# Redesigning a nanobody against BolA

The target is the cell division protein BolA from Pseudomonadota: MDVAQVKQEIEMQLVGTQVFPSGEGCNFAVTVVGDVFADLTPVKKQQLVYGCLSQHIADGTIHALTIKAYTPQQWEKINA

The starting nanobody, numbered sequentially along its chain, is: QVQLVESGGGLVQAGGSLRLSCAASGFTSSIGIPRWYRQAPGKEREWVAAIDLYYGTEYYADSVKGRFTISRDNAKNTVYLQMNSLKPEDTAVYYCNVVSLNRGGTLEDYWGQGTQVTVSA

The two are predicted to dock like this:
Amino acid sequence: MDVAQVKQEIEMQLVGTQVFPSGEGCNFAVTVVGDVFADLTPVKKQQLVYGCLSQHIADGTIHALTIKAYTPQQWEKINA
Amino acid sequence: QVQLVESGGGLVQAGGSLRLSCAASGFTSSIGIPRWYRQAPGKEREWVAAIDLYYGTEYYADSVKGRFTISRDNAKNTVYLQMNSLKPEDTAVYYCNVVSLNRGGTLEDYWGQGTQVTVSA
Repeated sequence: MDVAQVKQEIEMQLVGTQVFPSGEGCNFAVTVVGDVFADLTPVKKQQLVYGCLSQHIADGTIHALTIKAYTPQQWEKINA
Repeated sequence: QVQLVESGGGLVQAGGSLRLSCAASGFTSSIGIPRWYRQAPGKEREWVAAIDLYYGTEYYADSVKGRFTISRDNAKNTVYLQMNSLKPEDTAVYYCNVVSLNRGGTLEDYWGQGTQVTVSA
């Protein structure tokens, strides 16, 4: 499983998001930006992204994962 | 401090059944995927089954589909593995594992000490 597959699986399930993946082998980090995260707690945002990859986490295909999830407004402030 | 304690292992004849339990304590988050692994003598540890505590989705390795069932009792913080139609090839030490997402968004995993399952011909 590579970064392109991780990006595709998240964007396909969370329509309207942009995913910025990084990593090598089975160790990944993802930053996910989208309006879907509006009004959600940090835990709920992470849960949405986690749910897109649950099978790969469950069977051990993904060993390490770090999730950062932002609304577009939050992401703009980080990049300003 | 997170602790996982397996129980329910033992000796059983082929075709028999056992139910394993994994009691969990010390968790501060409800986000996680409890998993069962097993390791036979001289072999690498292999994944067996998992359940997503949030979505309720159950996952199984092909070698155990239709014979094993993972389940949970949230009130007891306990996960079960019902093992039916056991074969000598199922002989192994069975380990409970939980992978969960910490506050920083990073996966962490925790392991139990294991319980022996022996299936005689």

Every structure and binding effect here is a computer model's prediction, and none has been measured.

## Step 1: G105N

Problem: What happens when a glycine in the binder's CDR3 becomes a polar asparagine?

Solution: Predicted affinity decreases, so the starting sequence remains the working design. G105 forms a backbone-to-backbone hydrogen bond with I67 on a target strand, whereas the variant cannot be placed reliably. Glycine's small size or flexibility may suit this close approach.

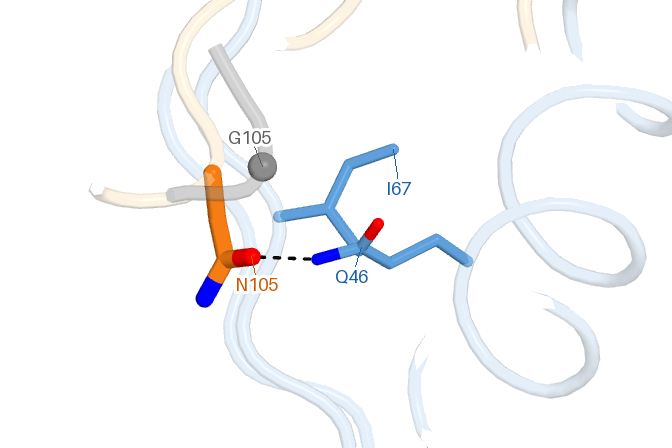
G105N is shown near target Q46 and I67, with old side chains in gray, new ones in orange and target residues in blue. Here and below, any dashes link polar atoms that lie close in one sampled model; the text goes by what most predictions agree on, which may be fewer bonds.

## Step 2: I33F/R35K/V99P

Problem: How does the binder fare with phenylalanine and lysine in CDR1 and proline in CDR3?

Solution: The trio is predicted to diminish binding sharply and is discarded. Originally, I33 rests against target Y50, I57 and A58, R35 hydrogen-bonds to the backbone of target I57, and V99 touches that same residue. The model finds no dependable arrangement for the variant. All three changes affect one helical patch, and their effects cannot be separated.

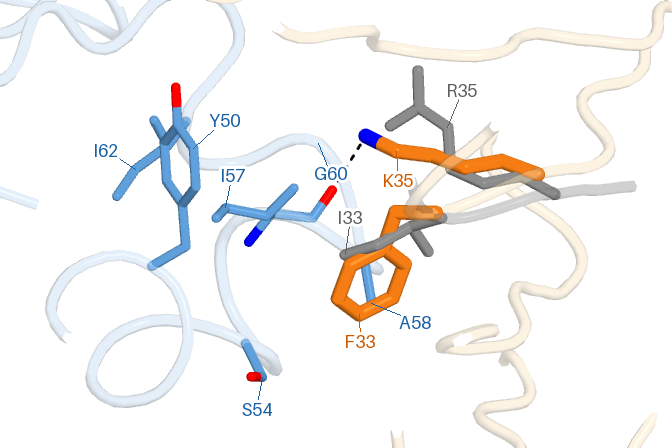
I33F and R35K are shown with target Y50, S54, I57, A58, G60 and I62.

## Step 3: Y54V

Problem: What follows from trading a CDR2 tyrosine for a compact valine?

Solution: Predicted affinity increases, and the variant becomes the working design. Binder Y54 lies against Q47 on the target helix, which valine only grazes. Binder L107 also loses contact with target Y50. These losses do not explain the gain, though they suggest that the large ring is dispensable.

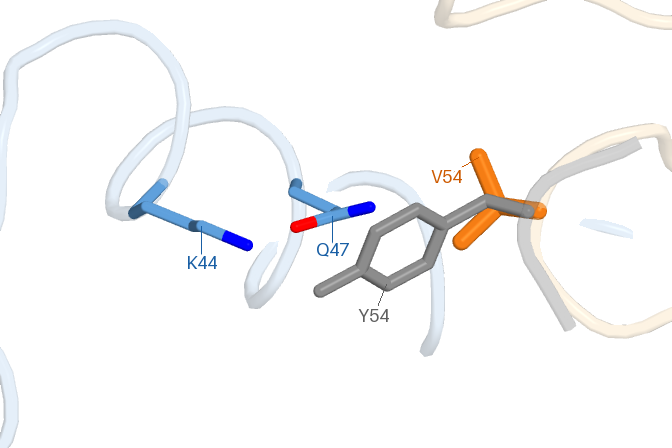
Y54V is shown beside target K44 and Q47.

## Step 4: T106L

Problem: How does leucine compare with threonine at this CDR3 position?

Solution: By the model, the variant is much less likely to bind, so threonine stays. Binder T106 hydrogen-bonds to target T66, while the leucine variant has no trustworthy binding geometry. Leucine lacks both the hydroxyl and the branching at the beta carbon that favors extended backbones, and this step cannot tell which matters.

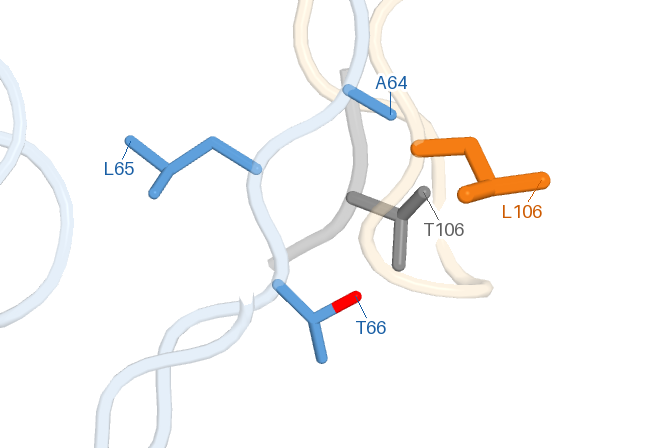
T106L is shown with target A64, L65 and T66.

## Step 5: I33M

Problem: What does an unbranched methionine do in place of this CDR1 isoleucine?

Solution: It is predicted to boost binding and joins the working design. M33 keeps isoleucine's contacts with target Y50, I57 and A58 and also reaches target S54. Its long, flexible side chain probably follows the helix surface more closely.

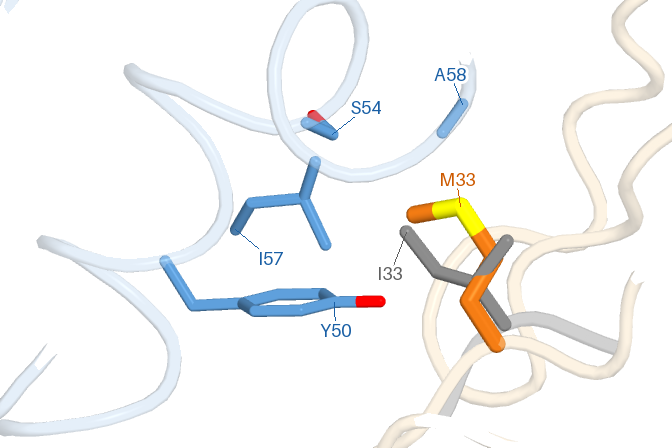
I33M is shown against target Y50, S54, I57 and A58.

## Step 6: D109S

Problem: Does swapping a CDR3 aspartate for a neutral serine matter?

Solution: Predicted affinity is essentially unchanged, and the working design keeps D109. Neither residue makes lasting contact with the target, which may be why the charge counts for little.

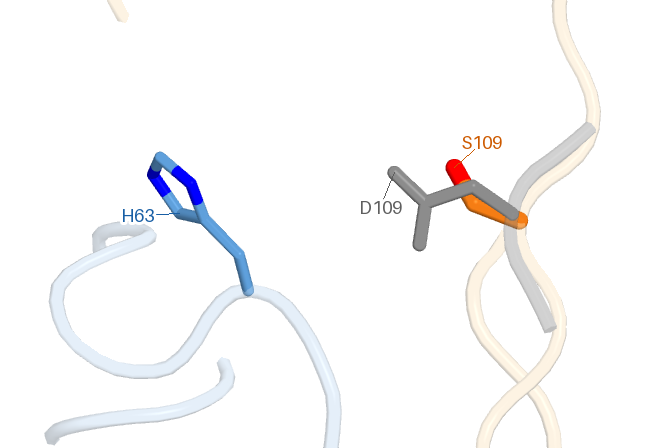
D109S is shown near target H63.

## Step 7: L107I

Problem: What happens when a CDR3 leucine becomes its isomer, isoleucine?

Solution: Predicted affinity falls, so leucine is retained. Both residues touch target I57 and L65 and pair with the L65 backbone, and isoleucine adds target A64. Elsewhere, binder I31 loses target V43, binder M33 loses target I57, and binder D52 no longer nestles against target Y50. The shifted branch may nudge the binder away from its fit along the helix.

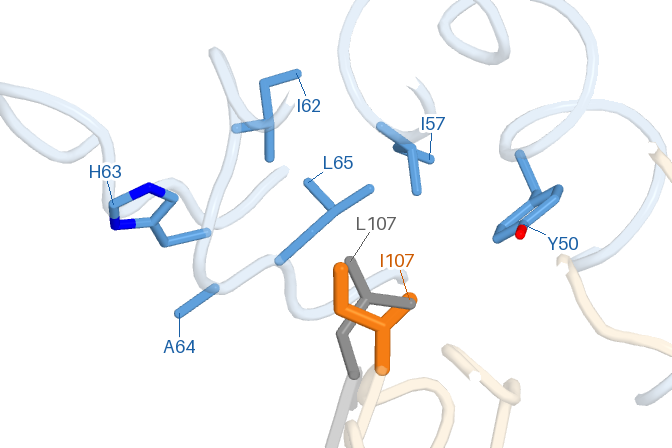
L107I is shown among target Y50, I57, I62, H63, A64 and L65.

## Step 8: T106K

Problem: How does a long, positively charged lysine fare at this CDR3 position?

Solution: The model rates binding as less likely, and T106 stays. The hydrogen bond to target T66 disappears, and lysine merely brushes target L65 and T66. Like leucine, it lacks beta branching, so a short, branched residue may sit better beside this strand.

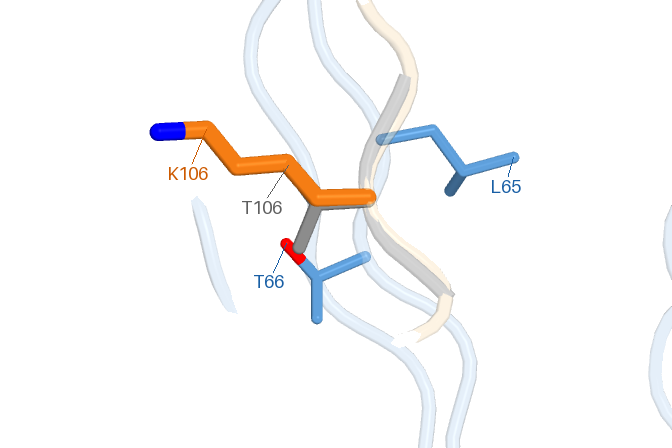
T106K is shown beside target L65 and T66.

## Step 9: L101R/R103P/G105D

Problem: What is the effect of placing arginine, proline and aspartate in CDR3 together?

Solution: Predicted affinity drops steeply, and none is kept. In the working design, L101 contacts target Y50 and I67, while the backbones of R103 and G105 hydrogen-bond to target Q46 and I67, respectively. The variant's placement is uncertain. Charge at a hydrophobic contact or a stiffened loop could each contribute.

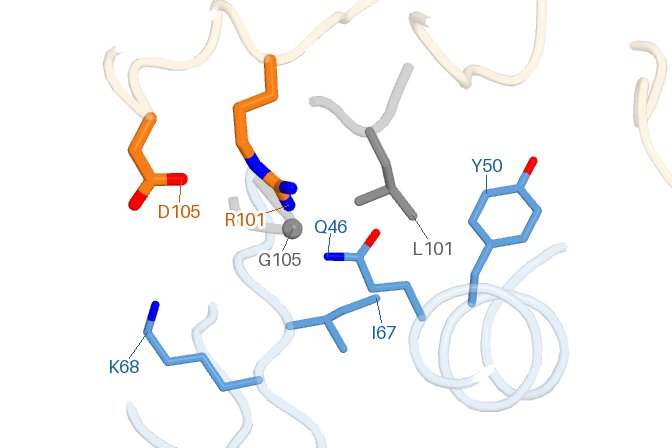
L101R and G105D are shown with target Q46, Y50, I67 and K68, with the variant laid onto the earlier design's pose.

## Step 10: G105D

Problem: What does the CDR3 aspartate do on its own?

Solution: It is predicted to diminish binding, so glycine remains. D105 preserves the backbone bond to target I67 and adds contact with target T66. However, binder L101 leaves target Y50 and I67, while binder L107 gains Y50, and the backbone bond to target Q46 passes from binder R103 to G104. Accommodating a side chain appears to rearrange the loop.

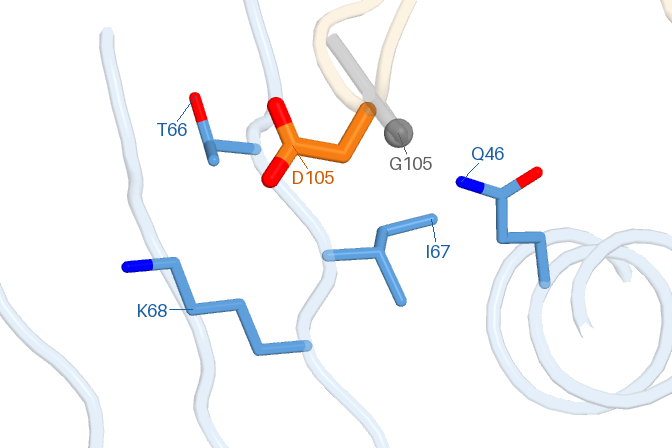
G105D is shown with target Q46, T66, I67 and K68.

## Step 11: G105N

Problem: How does asparagine fare here now that the binder carries Y54V/I33M?

Solution: Predicted affinity decreases again, and the substitution is dropped. The backbone bond to target I67 survives and binder L107 gains target Y50, but binder L101 loses target Y50 and I67, and binder R103 loses its bond to target Q46. The resemblance to aspartate suggests that the difficulty lies in having a side chain, whatever its charge.

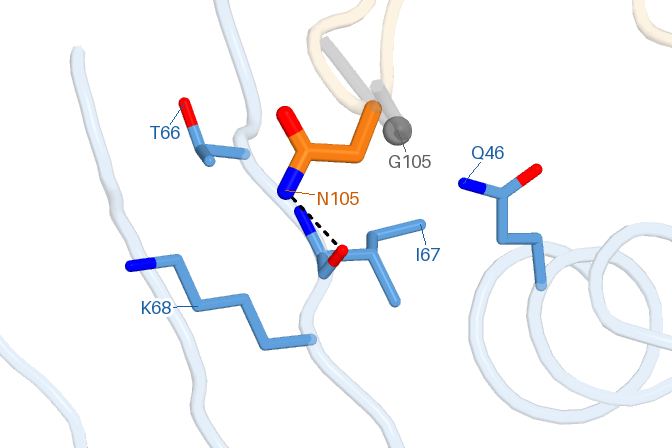
G105N is shown with target Q46, T66, I67 and K68.

## Step 12: D52S

Problem: What follows when a CDR2 aspartate shrinks to serine?

Solution: The variant is far less likely to bind, by the model, so D52 stays. In the working design, this aspartate lies against target Y50 and hydrogen-bonds to it. With serine, no convincing complex emerges. A carboxylate is a good partner for a tyrosine hydroxyl, and the shorter, neutral serine may be unable to fill that role.

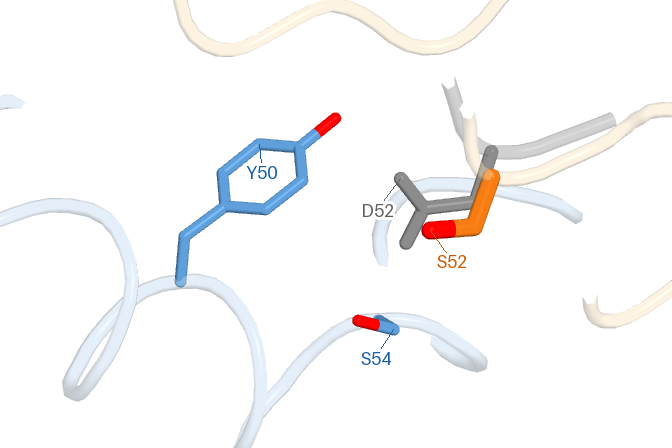
D52S is shown near target Y50 and S54.

## Step 13: Y55L/G104N/G105I

Problem: How does the binder respond to leucine in CDR2 plus replacements for two CDR3 glycines?

Solution: A large decrease in affinity is predicted, and the working design is unchanged. L55 keeps tyrosine's contact with target Y50, and position 104 still only skims the target. I105 touches target Y50 and L65, and its backbone pairs with L65 in place of I67. Binder I31 also loses target V43, Q47 and Y50. The strand pairing seems to slip, though no single substitution can be blamed.

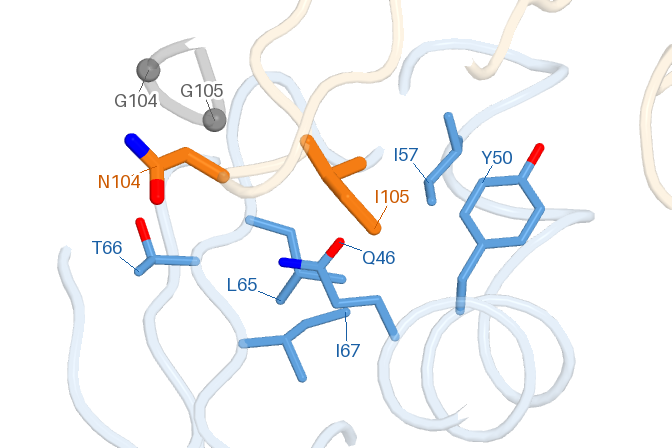
G105I and G104N are shown with target Q46, Y50, I57, L65, T66 and I67, with the old binder laid onto the new pose.

## Step 14: A50L/G104Q/D109H

Problem: What comes of leucine in CDR2 together with glutamine and histidine in CDR3?

Solution: The combination is predicted to diminish binding greatly and is set aside. Before the change, binder A50 meets target A58, G104 lightly touches target Q46 and the strand, and D109 has no persistent partner. Afterward, the model cannot settle on a binding position. Crowding near target A58 or lost loop flexibility are possible causes, neither tested alone.

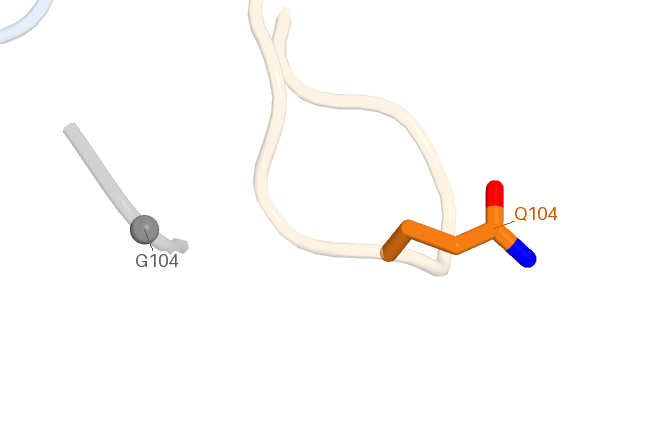
G104Q is shown with the variant laid onto the earlier design's pose, with no target residue close enough to be drawn.

## Step 15: M33L

Problem: How does leucine compare with the methionine in CDR1?

Solution: Predicted affinity declines, so M33 is kept. Leucine retains target Y50, I57 and A58 but misses target S54, and binder D52 fits less closely against target Y50. Since isoleucine also misses S54, methionine's reach probably matters beyond simple hydrophobicity.

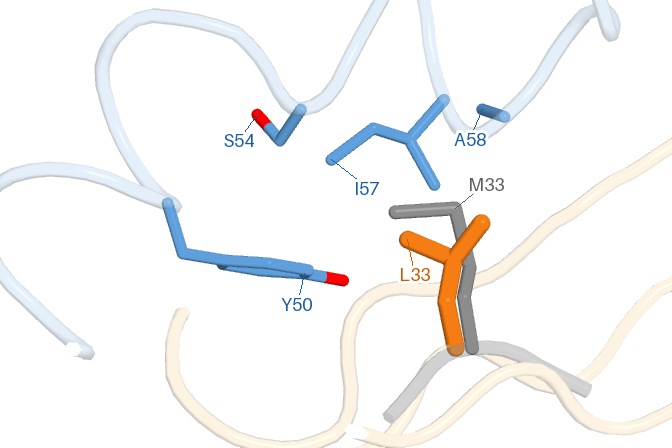
M33L is shown against target Y50, S54, I57 and A58.

## Step 16: G32V/P34T/N102D

Problem: What happens when CDR1 trades glycine and proline for valine and threonine, while CDR3 gains an aspartate?

Solution: Predicted affinity increases greatly, and all three enter the working design. V32 keeps glycine's backbone hydrogen bond to target Y50 and adds nonpolar contact with it. Position 34 stays off the interface, and position 102 still just grazes target Q46. Binder V54 gains target Y50 and binder L101 gains target Q47, while binder I31 gives up target V43, Q47 and Y50. A reshaped CDR1 may enclose the target tyrosine better, but the credit belongs to the set.

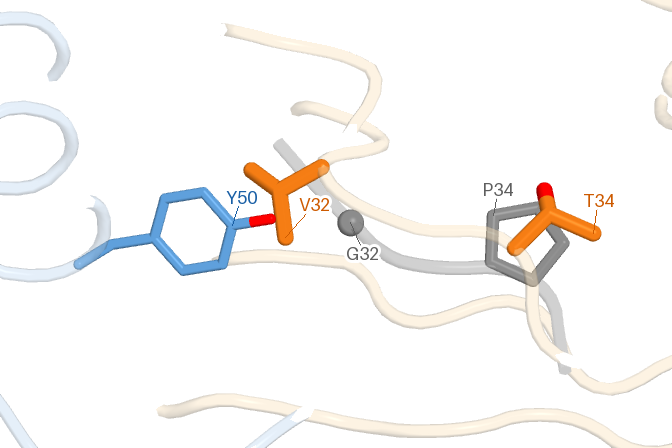
G32V and P34T are shown with target Y50.

## Step 17: T106I

Problem: What does isoleucine do in place of the CDR3 threonine?

Solution: Predicted binding holds about level, and T106 remains. Isoleucine replaces the hydrogen bond to target T66 with nonpolar contact, so the hydroxyl appears optional. It shares threonine's beta branching, which leucine and lysine lack. Shape may therefore matter most, although those two were tried in earlier working designs.

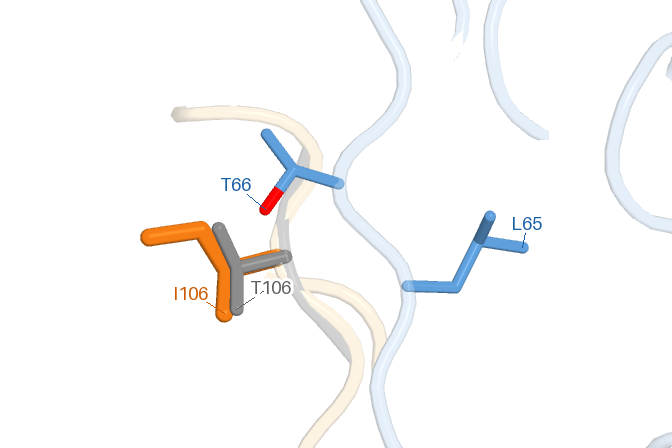
T106I is shown beside target L65 and T66.

## Step 18: G105S

Problem: How does a small, polar serine compare with the CDR3 glycine?

Solution: Binding becomes less likely by the model, so glycine stays. S105 keeps the backbone pairing with target I67, lies against that residue, and adds hydrogen bonds to its backbone and to target Q46. Meanwhile, binder R103 and G104 lose their backbone bonds to target Q46 and K68, respectively. Even a small side chain seems to gain contacts at its neighbors' expense.

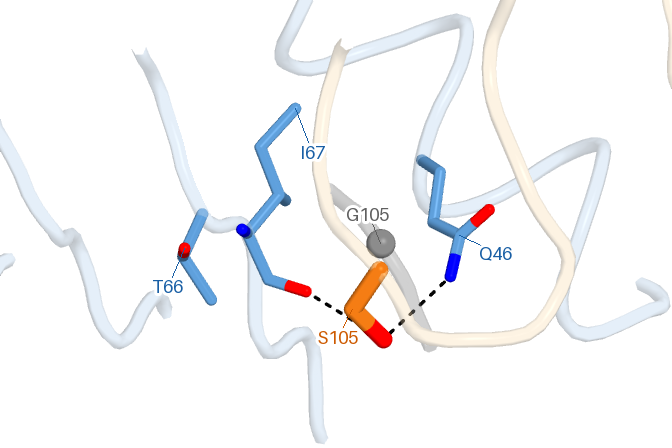
G105S is shown with target Q46, T66 and I67.

## Step 19: V32F

Problem: What follows from enlarging the CDR1 valine to phenylalanine?

Solution: Predicted affinity decreases markedly, and valine is retained. F32 touches target Q47 and Y50, but the backbone hydrogen bond to Y50 is gone. Binder D52 loses its bond to that tyrosine too, binder V54 loses contact with it, and binder L101 leaves target Q47. The ring is probably too bulky for this cluster.

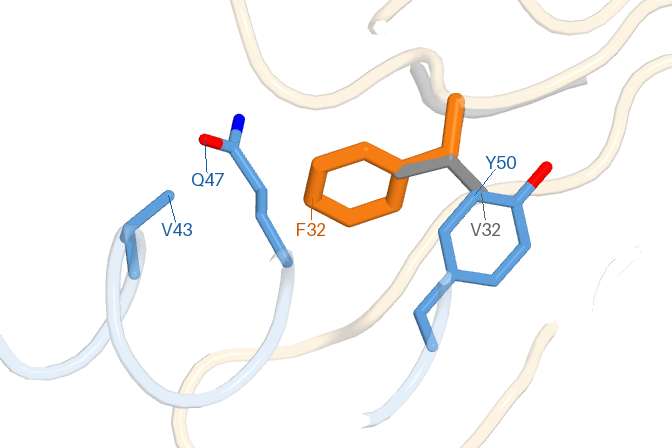
V32F is shown with target V43, Q47 and Y50.

## The resulting design

The best design carries G32V/I33M/P34T/Y54V/N102D. It has a confidently modelled interface and is predicted to bind far better than the starting nanobody.

Its sequence is: QVQLVESGGGLVQAGGSLRLSCAASGFTSSIVMTRWYRQAPGKEREWVAAIDLVYGTEYYADSVKGRFTISRDNAKNTVYLQMNSLKPEDTAVYYCNVVSLDRGGTLEDYWGQGTQVTVSA

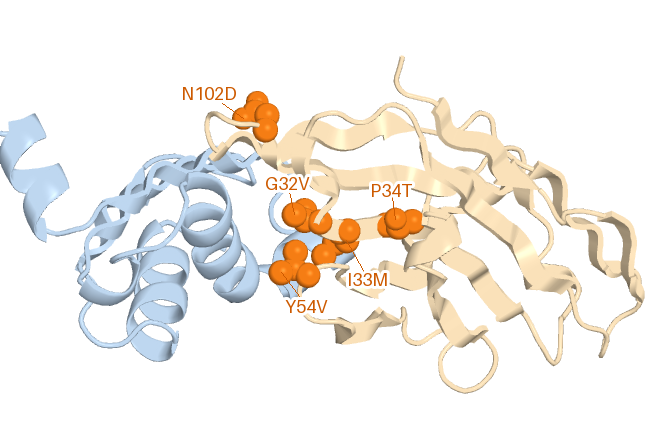
The whole final complex is shown with the target in pale blue, the binder in pale orange and side chains that differ from the start as orange spheres.

## What BolA wants from a binder

The predictions favor a close fit around target Y50, with hydrogen bonds from binder D52 and the backbone of V32. Compact valines suit binder positions 32 and 54, and flexible methionine at 33 reaches from target Y50 to A58. Binder R35, W47, A50 and Y59 meet the far end of that helix, while S30, Y55 and L101 engage target Q47, though none of these is varied alone.

Along the target strand from L65 to K68, the model favors backbone hydrogen bonds from CDR3, with glycine at binder position 105, beta-branched threonine or isoleucine at 106, and leucine at 107.

The predictions argue against a side chain at binder position 105, phenylalanine at 32, leucine at 33, serine at 52, leucine or lysine at 106, and isoleucine at 107. They favor substitutions that preserve the surrounding interface, since a new local contact often comes with losses elsewhere.